User: I want to learn what makes a binder better against this target: the VapC family toxin of a type II toxin-antitoxin system from Haliscomenobacter sp., possibly shown here as a single domain. Its sequence is: MASSGVVIDTSIFVEYLRSRNRPQTSLVNLPTNTVFYASAITVFELYSGATDVQKKLEIDTLLQEVLILPFNTATAQSAGLIYQDLRRKGKMIEVADILIAATALANGLPVKTLNIGHFQRISTLVVF
The starting binder is a 63-residue minibinder: DYSLDDWQGERDSMTKADQVQNLLNMIDFYEKNIKDDPDSFRGRLFIRLLDREREYVAELLAQ
How does it sit?

Reply: It is modelled as a small helical protein, with a loop before helix 1 and three helices in all. Its placement on the target is not settled, so no contact can be read from it with any trust. Everything here, structures and binding effects alike, is a computed estimate that experiments would still have to confirm. Each trial is compared with the baseline, meaning the best design so far, and for now that is the starting design.

User: Trial 1, then. Characterise the effect of replacing F to L at position 41 together with R to S at position 42 and E to F at position 53.

Reply: Predicted binding suffers, and the baseline stays. All three positions are in helix 3. The trial trades an aromatic for a smaller aliphatic, a positive charge for a small polar group, and a negative charge for an aromatic. Neither version settles into a dependable placement, so the contacts can't say which replacement does the harm.

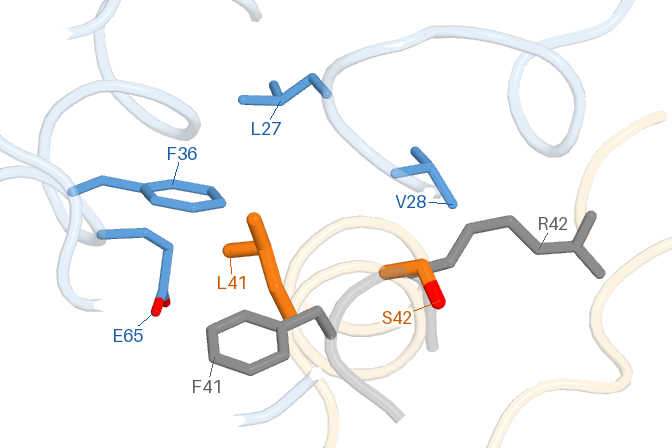
F to L at position 41 and R to S at position 42, with the old side chains in gray, the new in orange and the target's L27, V28, F36 and E65 in blue; the old binder is laid onto the new pose. These views use one predicted model apiece and draw its polar contacts as dashes; the discussion ignores those that don't recur across predictions.

User: In trial 2, do Q to V at position 8 and E to V at position 53 tend to improve or spoil binding to the target?

Reply: They are predicted to spoil it, so the baseline is unchanged. Position 8 is in the loop before helix 1, and 53 is in helix 3. Both replacements put a nonpolar side chain where a polar or charged one was. The placement remains unreliable before and after, so the cause stays open.

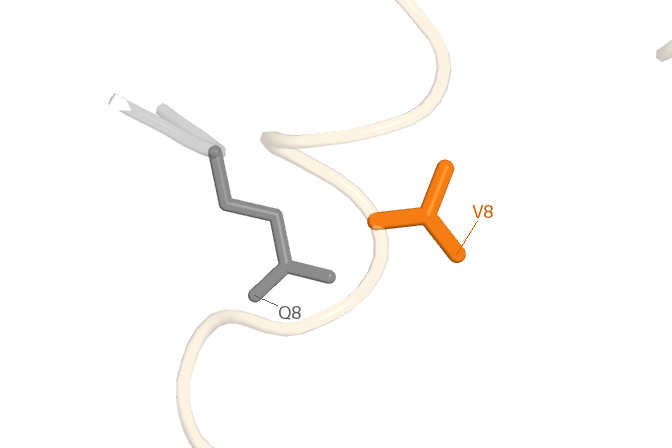
Q to V at position 8, with the old binder laid onto the new pose and no target residue close enough to be drawn.

User: Would D to N at position 37 and F to D at position 46 strengthen how the binder grips the target?

Reply: No, the pair is predicted to weaken the grip, and it is not kept. In trial 3, N37 keeps roughly the size of D37 but drops its negative charge, in the loop before helix 3. D46 puts a charge on helix 3 where an aromatic ring was. With no trustworthy pose on either side, the loss can't be assigned to either one.

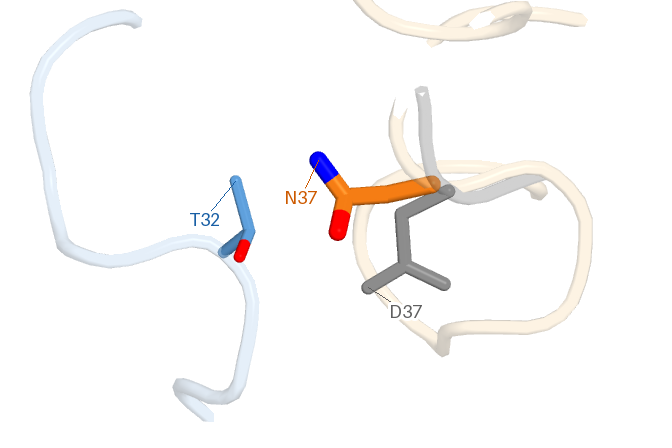
D to N at position 37, near the target's T32.

User: Should L to H at position 4 and R to L at position 42 go forward from trial 4?

Reply: Optional; predicted binding seems unaffected, and the baseline stays as it was. H4 makes a loop position more polar, while L42 removes a positive charge from helix 3. The contacts are still unreadable, so there is no telling whether both replacements are harmless or whether they offset each other.

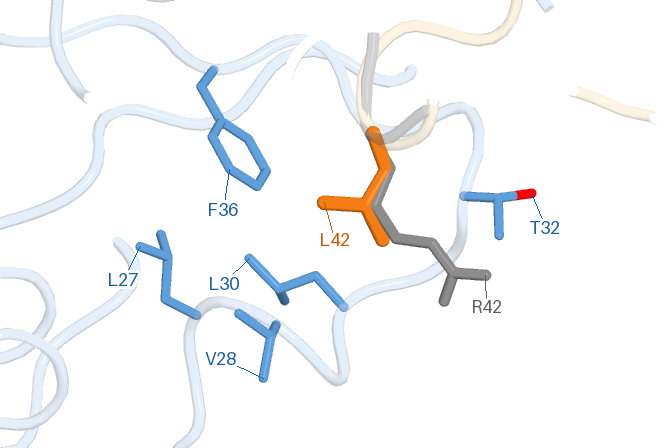
R to L at position 42, with the target's L27, V28, L30, T32 and F36.

User: Identify the impact of trial 5 on binding strength: W to Y at position 7, R to L at position 52 and E to R at position 53.

Reply: Predicted binding strength decreases, and none of the three is kept. Y7 is a smaller aromatic in the loop before helix 1. In helix 3, L52 loses a positive charge and R53 reverses a negative one. F, V and R have now all appeared at position 53 in losing trials, always in company, so E53 is only a suspect.

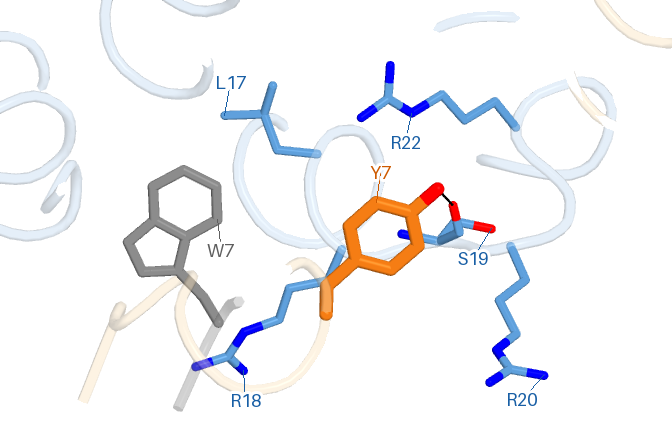
W to Y at position 7, with the target's L17, R18, S19, R20 and R22; the old binder is laid onto the new pose.

User: Characterise the effect of trial 6: D to E at position 18 and F to Q at position 41.

Reply: Predicted binding improves by a large margin. Both replacements are carried forward, and the baseline now holds E18 and Q41. The binder also gains a readable placement. E18, in helix 2, forms a salt bridge with the target's R20. Q41, in helix 3, lies against the target's F36, and its side chain hydrogen-bonds to the backbone of F36 and E65. A likely reason is that a polar amide can satisfy exposed backbone groups as phenylalanine cannot. The two arrived together, so neither gets the credit alone.

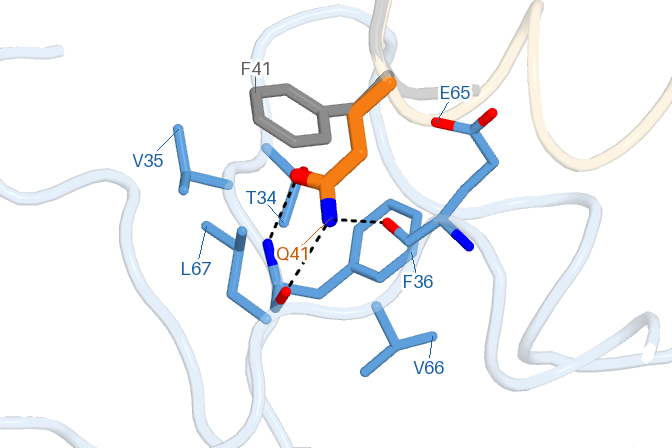
F to Q at position 41, with the target's T34, V35, F36, E65, V66 and L67.

User: For trial 7, do R to Q at position 11, E to D at position 18 and Q to F at position 41 tend to improve or spoil binding?

Reply: They are predicted to spoil it badly, so the baseline holds. D18 loses the salt bridge to the target's R20, probably because its side chain is shorter. F41 gives up the hydrogen bonds to F36 and E65 and rests on V35 instead. Q11, in helix 1, keeps its hydrogen bond to the backbone of the target's S19 but loses touch with R22. The trial undoes both gains of trial 6 at once, so it doesn't separate them.

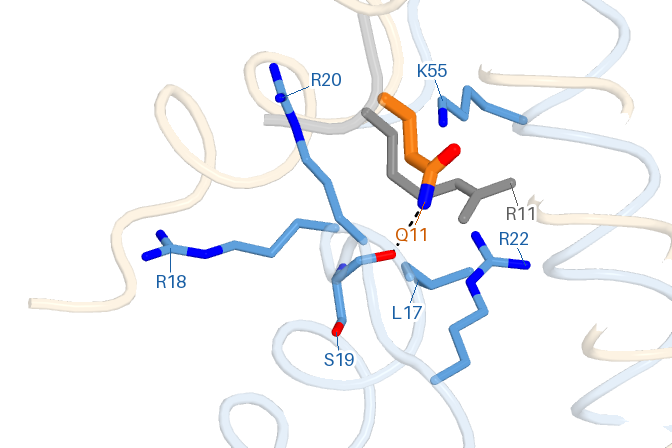
R to Q at position 11, with the target's L17, R18, S19, R20, R22 and K55.

User: Would Y to D at position 2 and W to L at position 7 strengthen the grip?

Reply: No, predicted binding stays roughly where it was, and trial 8 leaves the baseline alone. D2 loses Y2's contacts with the target's E15, R18 and L114. L7 still touches V14, L17, G49 and K55, while W7's contacts with A50 and I59 go. Leucine is also nonpolar, which may be why so much of that patch stays covered.

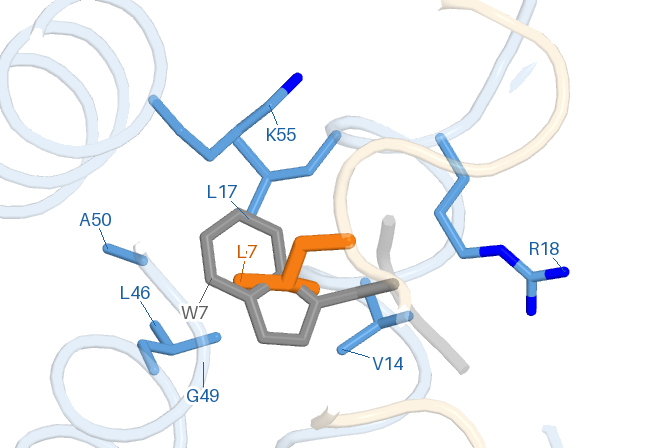
W to L at position 7, with the target's V14, L17, R18, L46, G49, A50 and K55.

User: Should trial 9 go forward, with Q to F at position 8, R to Y at position 11 and F to H at position 29?

Reply: Yes; the set seems to boost predicted binding, plainly though not as dramatically as trial 6. All three are carried forward, so the baseline now has F8, Y11, E18, H29 and Q41. F8 swaps a hydrogen bond to the target's T51 for contact with L17, K55, E58 and I59. Y11 lies along R18 and hydrogen-bonds to R22, where R11 had put one positive charge near another. H29, in helix 2, keeps its place on P23 and hydrogen-bonds to the backbone of V28. Tyrosine and histidine both pair a ring with a polar group, which may suit these spots, but the trial doesn't rank the three.

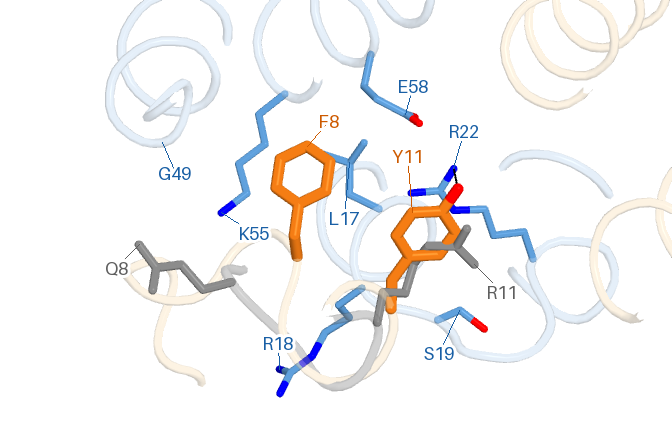
R to Y at position 11 and Q to F at position 8, with the target's L17, R18, S19, R22, G49, K55 and E58.

User: Identify the impact of trial 10 on binding strength: W to L at position 7, N to A at position 25 and R to K at position 48.

Reply: Predicted binding strength is unaffected, and the baseline stays. L7 keeps L46 and G49 but gives up W7's hydrogen bonds to the target's R18, E45 and L46. A25 loses the hydrogen bond to N21 yet still rests on P23. K48 keeps the salt bridge with E65, as expected when one positive charge replaces another.

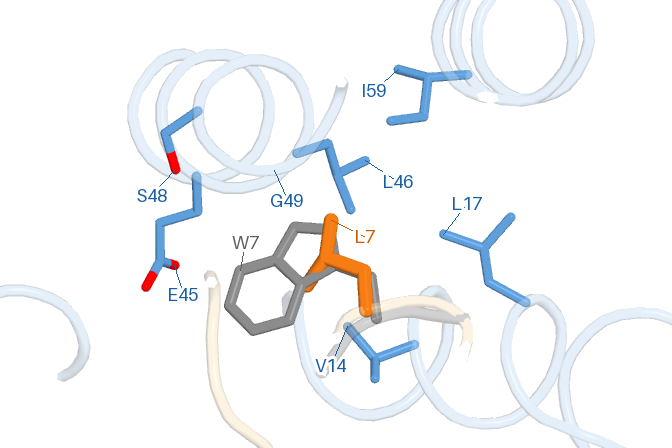
W to L at position 7, with the target's V14, L17, E45, L46, S48, G49 and I59.

User: Characterise the effect of trial 11: L to I at position 45 and Y to M at position 56.

Reply: Predicted binding suffers badly, and neither is kept. Both positions are in helix 3. L45 touches the target's L27, F36, L62 and E65, whereas I45 reaches only F36 and E65. Isoleucine is as greasy as leucine, so the difference is probably one of shape. M56 also moves from the target's Q54 to E58, and the share of each replacement is unknown.

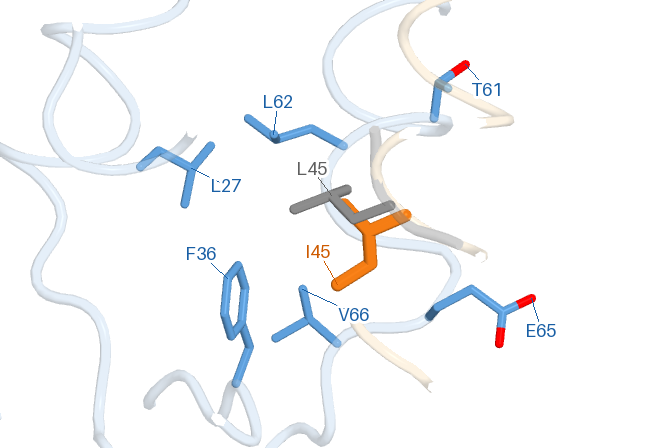
L to I at position 45, with the target's L27, F36, T61, L62, E65 and V66.

User: In trial 12, do W to L at position 7, S to A at position 13 and R to Q at position 42 tend to improve or spoil binding?

Reply: They seem to do neither by prediction, so the baseline stands. L7 still covers the target's V14, L46 and G49 but again loses W7's hydrogen bonds. S13 has only a marginal contact with R20, so A13 gives up little. Q42 loses T32 but keeps the side-chain hydrogen bond to the backbone of L30, which may be what makes it tolerable.

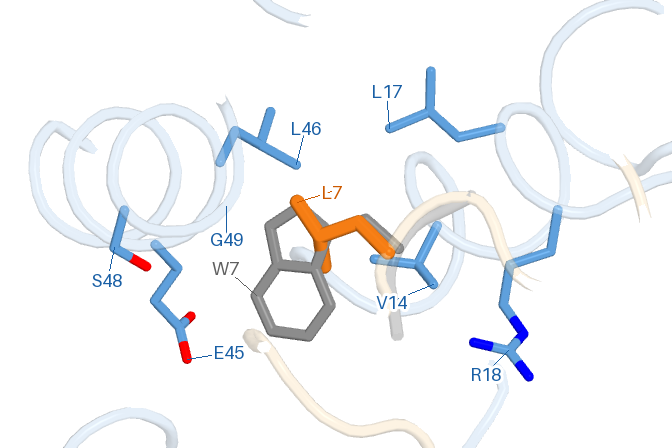
W to L at position 7, with the target's V14, L17, R18, E45, L46, S48 and G49.

User: Would G to S at position 9, E to V at position 18 and R to D at position 42 strengthen the grip?

Reply: No, trial 13 is predicted to weaken it greatly, and the baseline stays. V18 still leans on the target's R20, but without a charge it can form no salt bridge. D42 loses R42's hydrogen bonds to L30 and T32, keeping only contact with T32. G9 has little to lose, touching R18 only lightly. Losses at 18 and 42 coincide, so they can't be weighed separately.

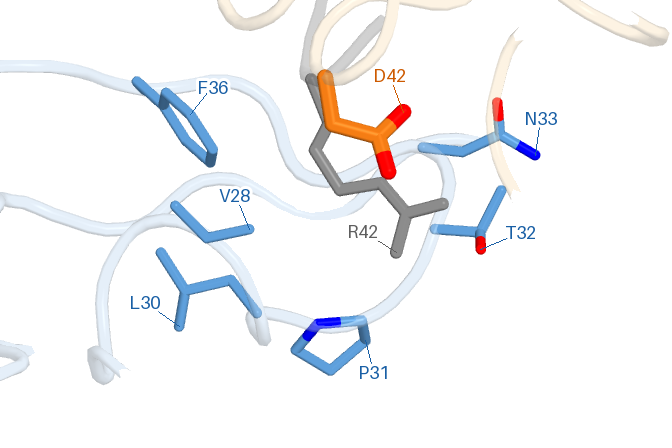
R to D at position 42, with the target's V28, L30, P31, T32, N33 and F36.

User: Should Y to D at position 11 and Q to L at position 41 go forward from trial 14?

Reply: No; they seem to undermine predicted binding severely. D11 does gain salt bridges with the target's R18 and K55, but it loses Y11's contacts with R22. L41 shifts to N33, T34 and V35 and drops the hydrogen bonds to F36 and E65, which its nonpolar side chain cannot make. F8 also loses L17, K55 and E58, so new salt bridges don't appear to pay for the rest. The baseline is unchanged.

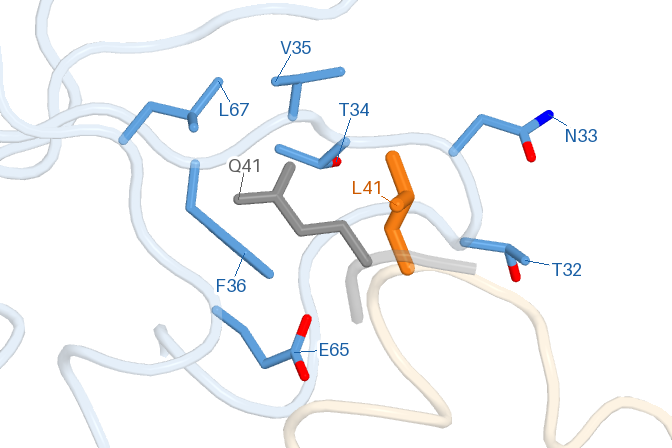
Q to L at position 41, with the target's T32, N33, T34, V35, F36, E65 and L67.

User: Identify the impact of trial 15 on binding strength: E to W at position 10 and N to L at position 25.

Reply: Predicted binding strength decreases sharply, so neither is kept. W10, in helix 1, touches the target's R18 as well as R20, but it removes a negative charge from beside those arginines, a plausible cost. L25 keeps P23 and loses the hydrogen bond to N21. A25 lost that bond too in trial 10 without visible harm, so its absence alone is a weak explanation.

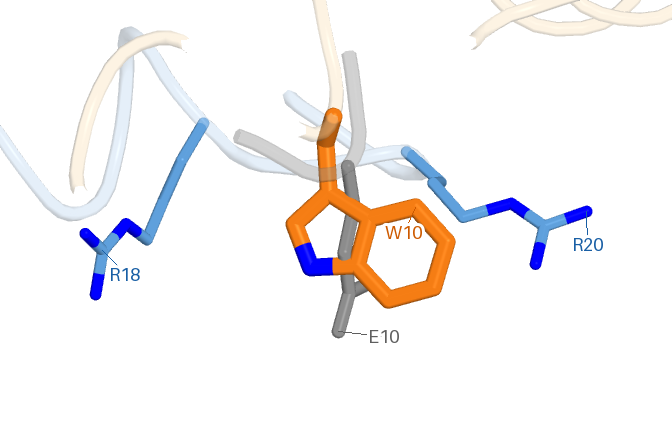
E to W at position 10, with the target's R18 and R20.

User: Characterise the effect of trial 16: M to D at position 14 and H to F at position 29.

Reply: Predicted binding suffers heavily, and the baseline remains. D14, in a loop, gains a salt bridge with the target's R20, where M14 only rests against it. F29 still covers P23 and V28 but loses the hydrogen bond to V28's backbone, since its ring has no polar group. Y11 and E10 also lose contacts nearby, so the damage spreads beyond the replaced residues.

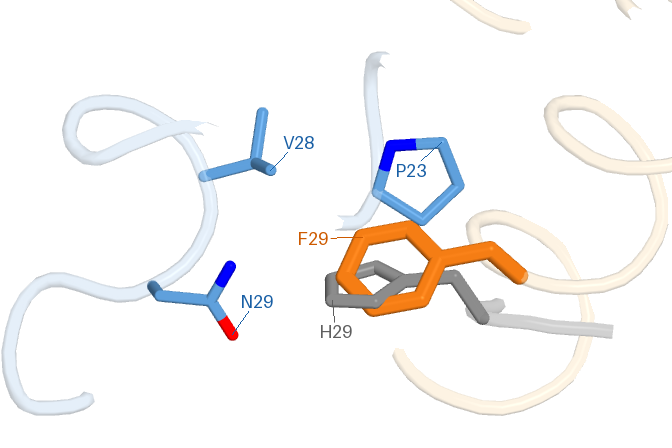
H to F at position 29, with the target's P23, V28 and N29.

User: For trial 17, do E to L at position 10 and E to A at position 53 tend to improve or spoil binding?

Reply: They are predicted to spoil it badly, and the baseline holds. L10 touches more of the target, reaching R18, S19 and R20, while A53 loses the salt bridge with R22. Both replacements take negative charge away from an arginine-rich stretch, which probably matters more than the added contact. Their separate shares are unknown.

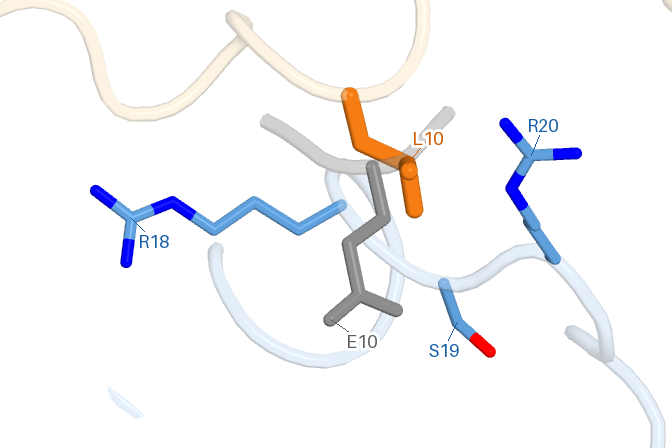
E to L at position 10, with the target's R18, S19 and R20.

User: Would Y to W at position 11, H to E at position 29 and D to E at position 37 strengthen the grip?

Reply: No, trial 18 is predicted to weaken it greatly, so none is kept. W11 has only slight contact with the target's R18 and loses the hydrogen bond to R22, so being aromatic is apparently not enough here. E29 keeps P23 but not the hydrogen bond to V28's backbone. E37 stays on T32 just as D37 does, so its contacts show no fault.

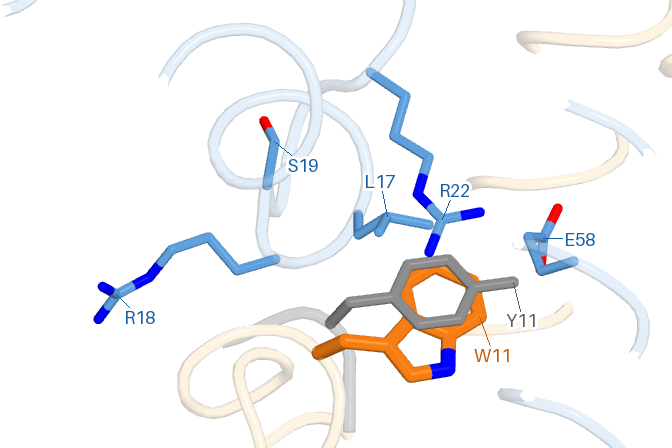
Y to W at position 11, with the target's L17, R18, S19, R22 and E58.

User: Should F to M at position 46 and Y to F at position 56 go forward from trial 19?

Reply: No; they seem to undermine predicted binding severely, and the baseline stays. Yet M46 still rests on the target's V28, and F56 on Q54, just as the originals do. What disappears is in helix 2, where N22 and N25 lose hydrogen bonds to the target's R22 and N21. The contacts don't really explain so large a drop.

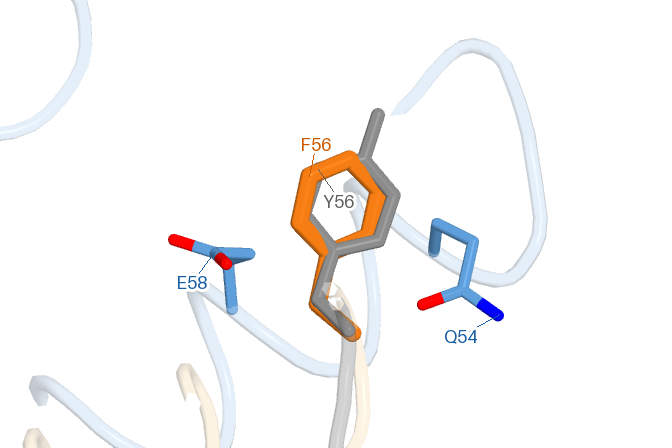
Y to F at position 56, with the target's Q54 and E58.

User: So which design is the best overall?

Reply: The baseline set in trial 9. It differs from the start by Q to F at position 8, R to Y at 11, D to E at 18, F to H at 29 and F to Q at 41. It is predicted to bind far better than the starting design, in a placement the model now holds with confidence.
The final design: DYSLDDWFGEYDSMTKAEQVQNLLNMIDHYEKNIKDDPDSQRGRLFIRLLDREREYVAELLAQ

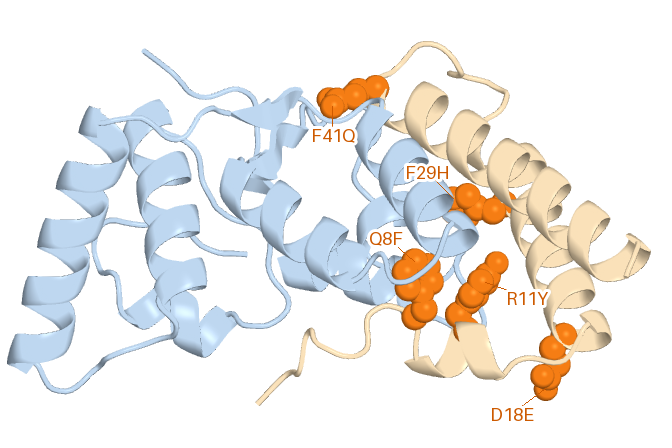
The whole final complex, with the target in pale blue, the binder in pale orange and the side chains that differ from the start as orange spheres.

User: What does this target want from a binder?

Reply: The predictions favor matching its charges first. The target's R18, R20 and R22 form a positive stretch, met by E10, E18 and E53. Every trial that replaced one of these lost ground, though always alongside other changes. On the other side, R44 and R48 pair with the target's E65, and lysine seems acceptable at 48.

Next come side chains that can hydrogen-bond to the target's backbone. Glutamine at 41 is favored over phenylalanine and leucine, and histidine at 29 over phenylalanine and glutamate. At 42, arginine can apparently give way to glutamine or leucine, but aspartate and serine appear only in losing trials. Tyrosine at 11 is favored over arginine, glutamine, aspartate and tryptophan, so it seems to need both its ring and its polar group.

Nonpolar contacts complete the interface. F8 covers L17 and I59, L45 sits among L27, F36 and L62, and L49 meets Y16 and L62. Keep L45, F46 and Y56 as they are, since even similar replacements there came with large predicted losses. W7 looks more forgiving: leucine was neutral in every trial that used it, despite losing hydrogen bonds.

What to avoid is greasy residues facing the arginines, acids at 11 or 42, and the belief that more contact means better binding. Most replacements were tested in groups, so these are leanings, and single replacements would be the way to test them.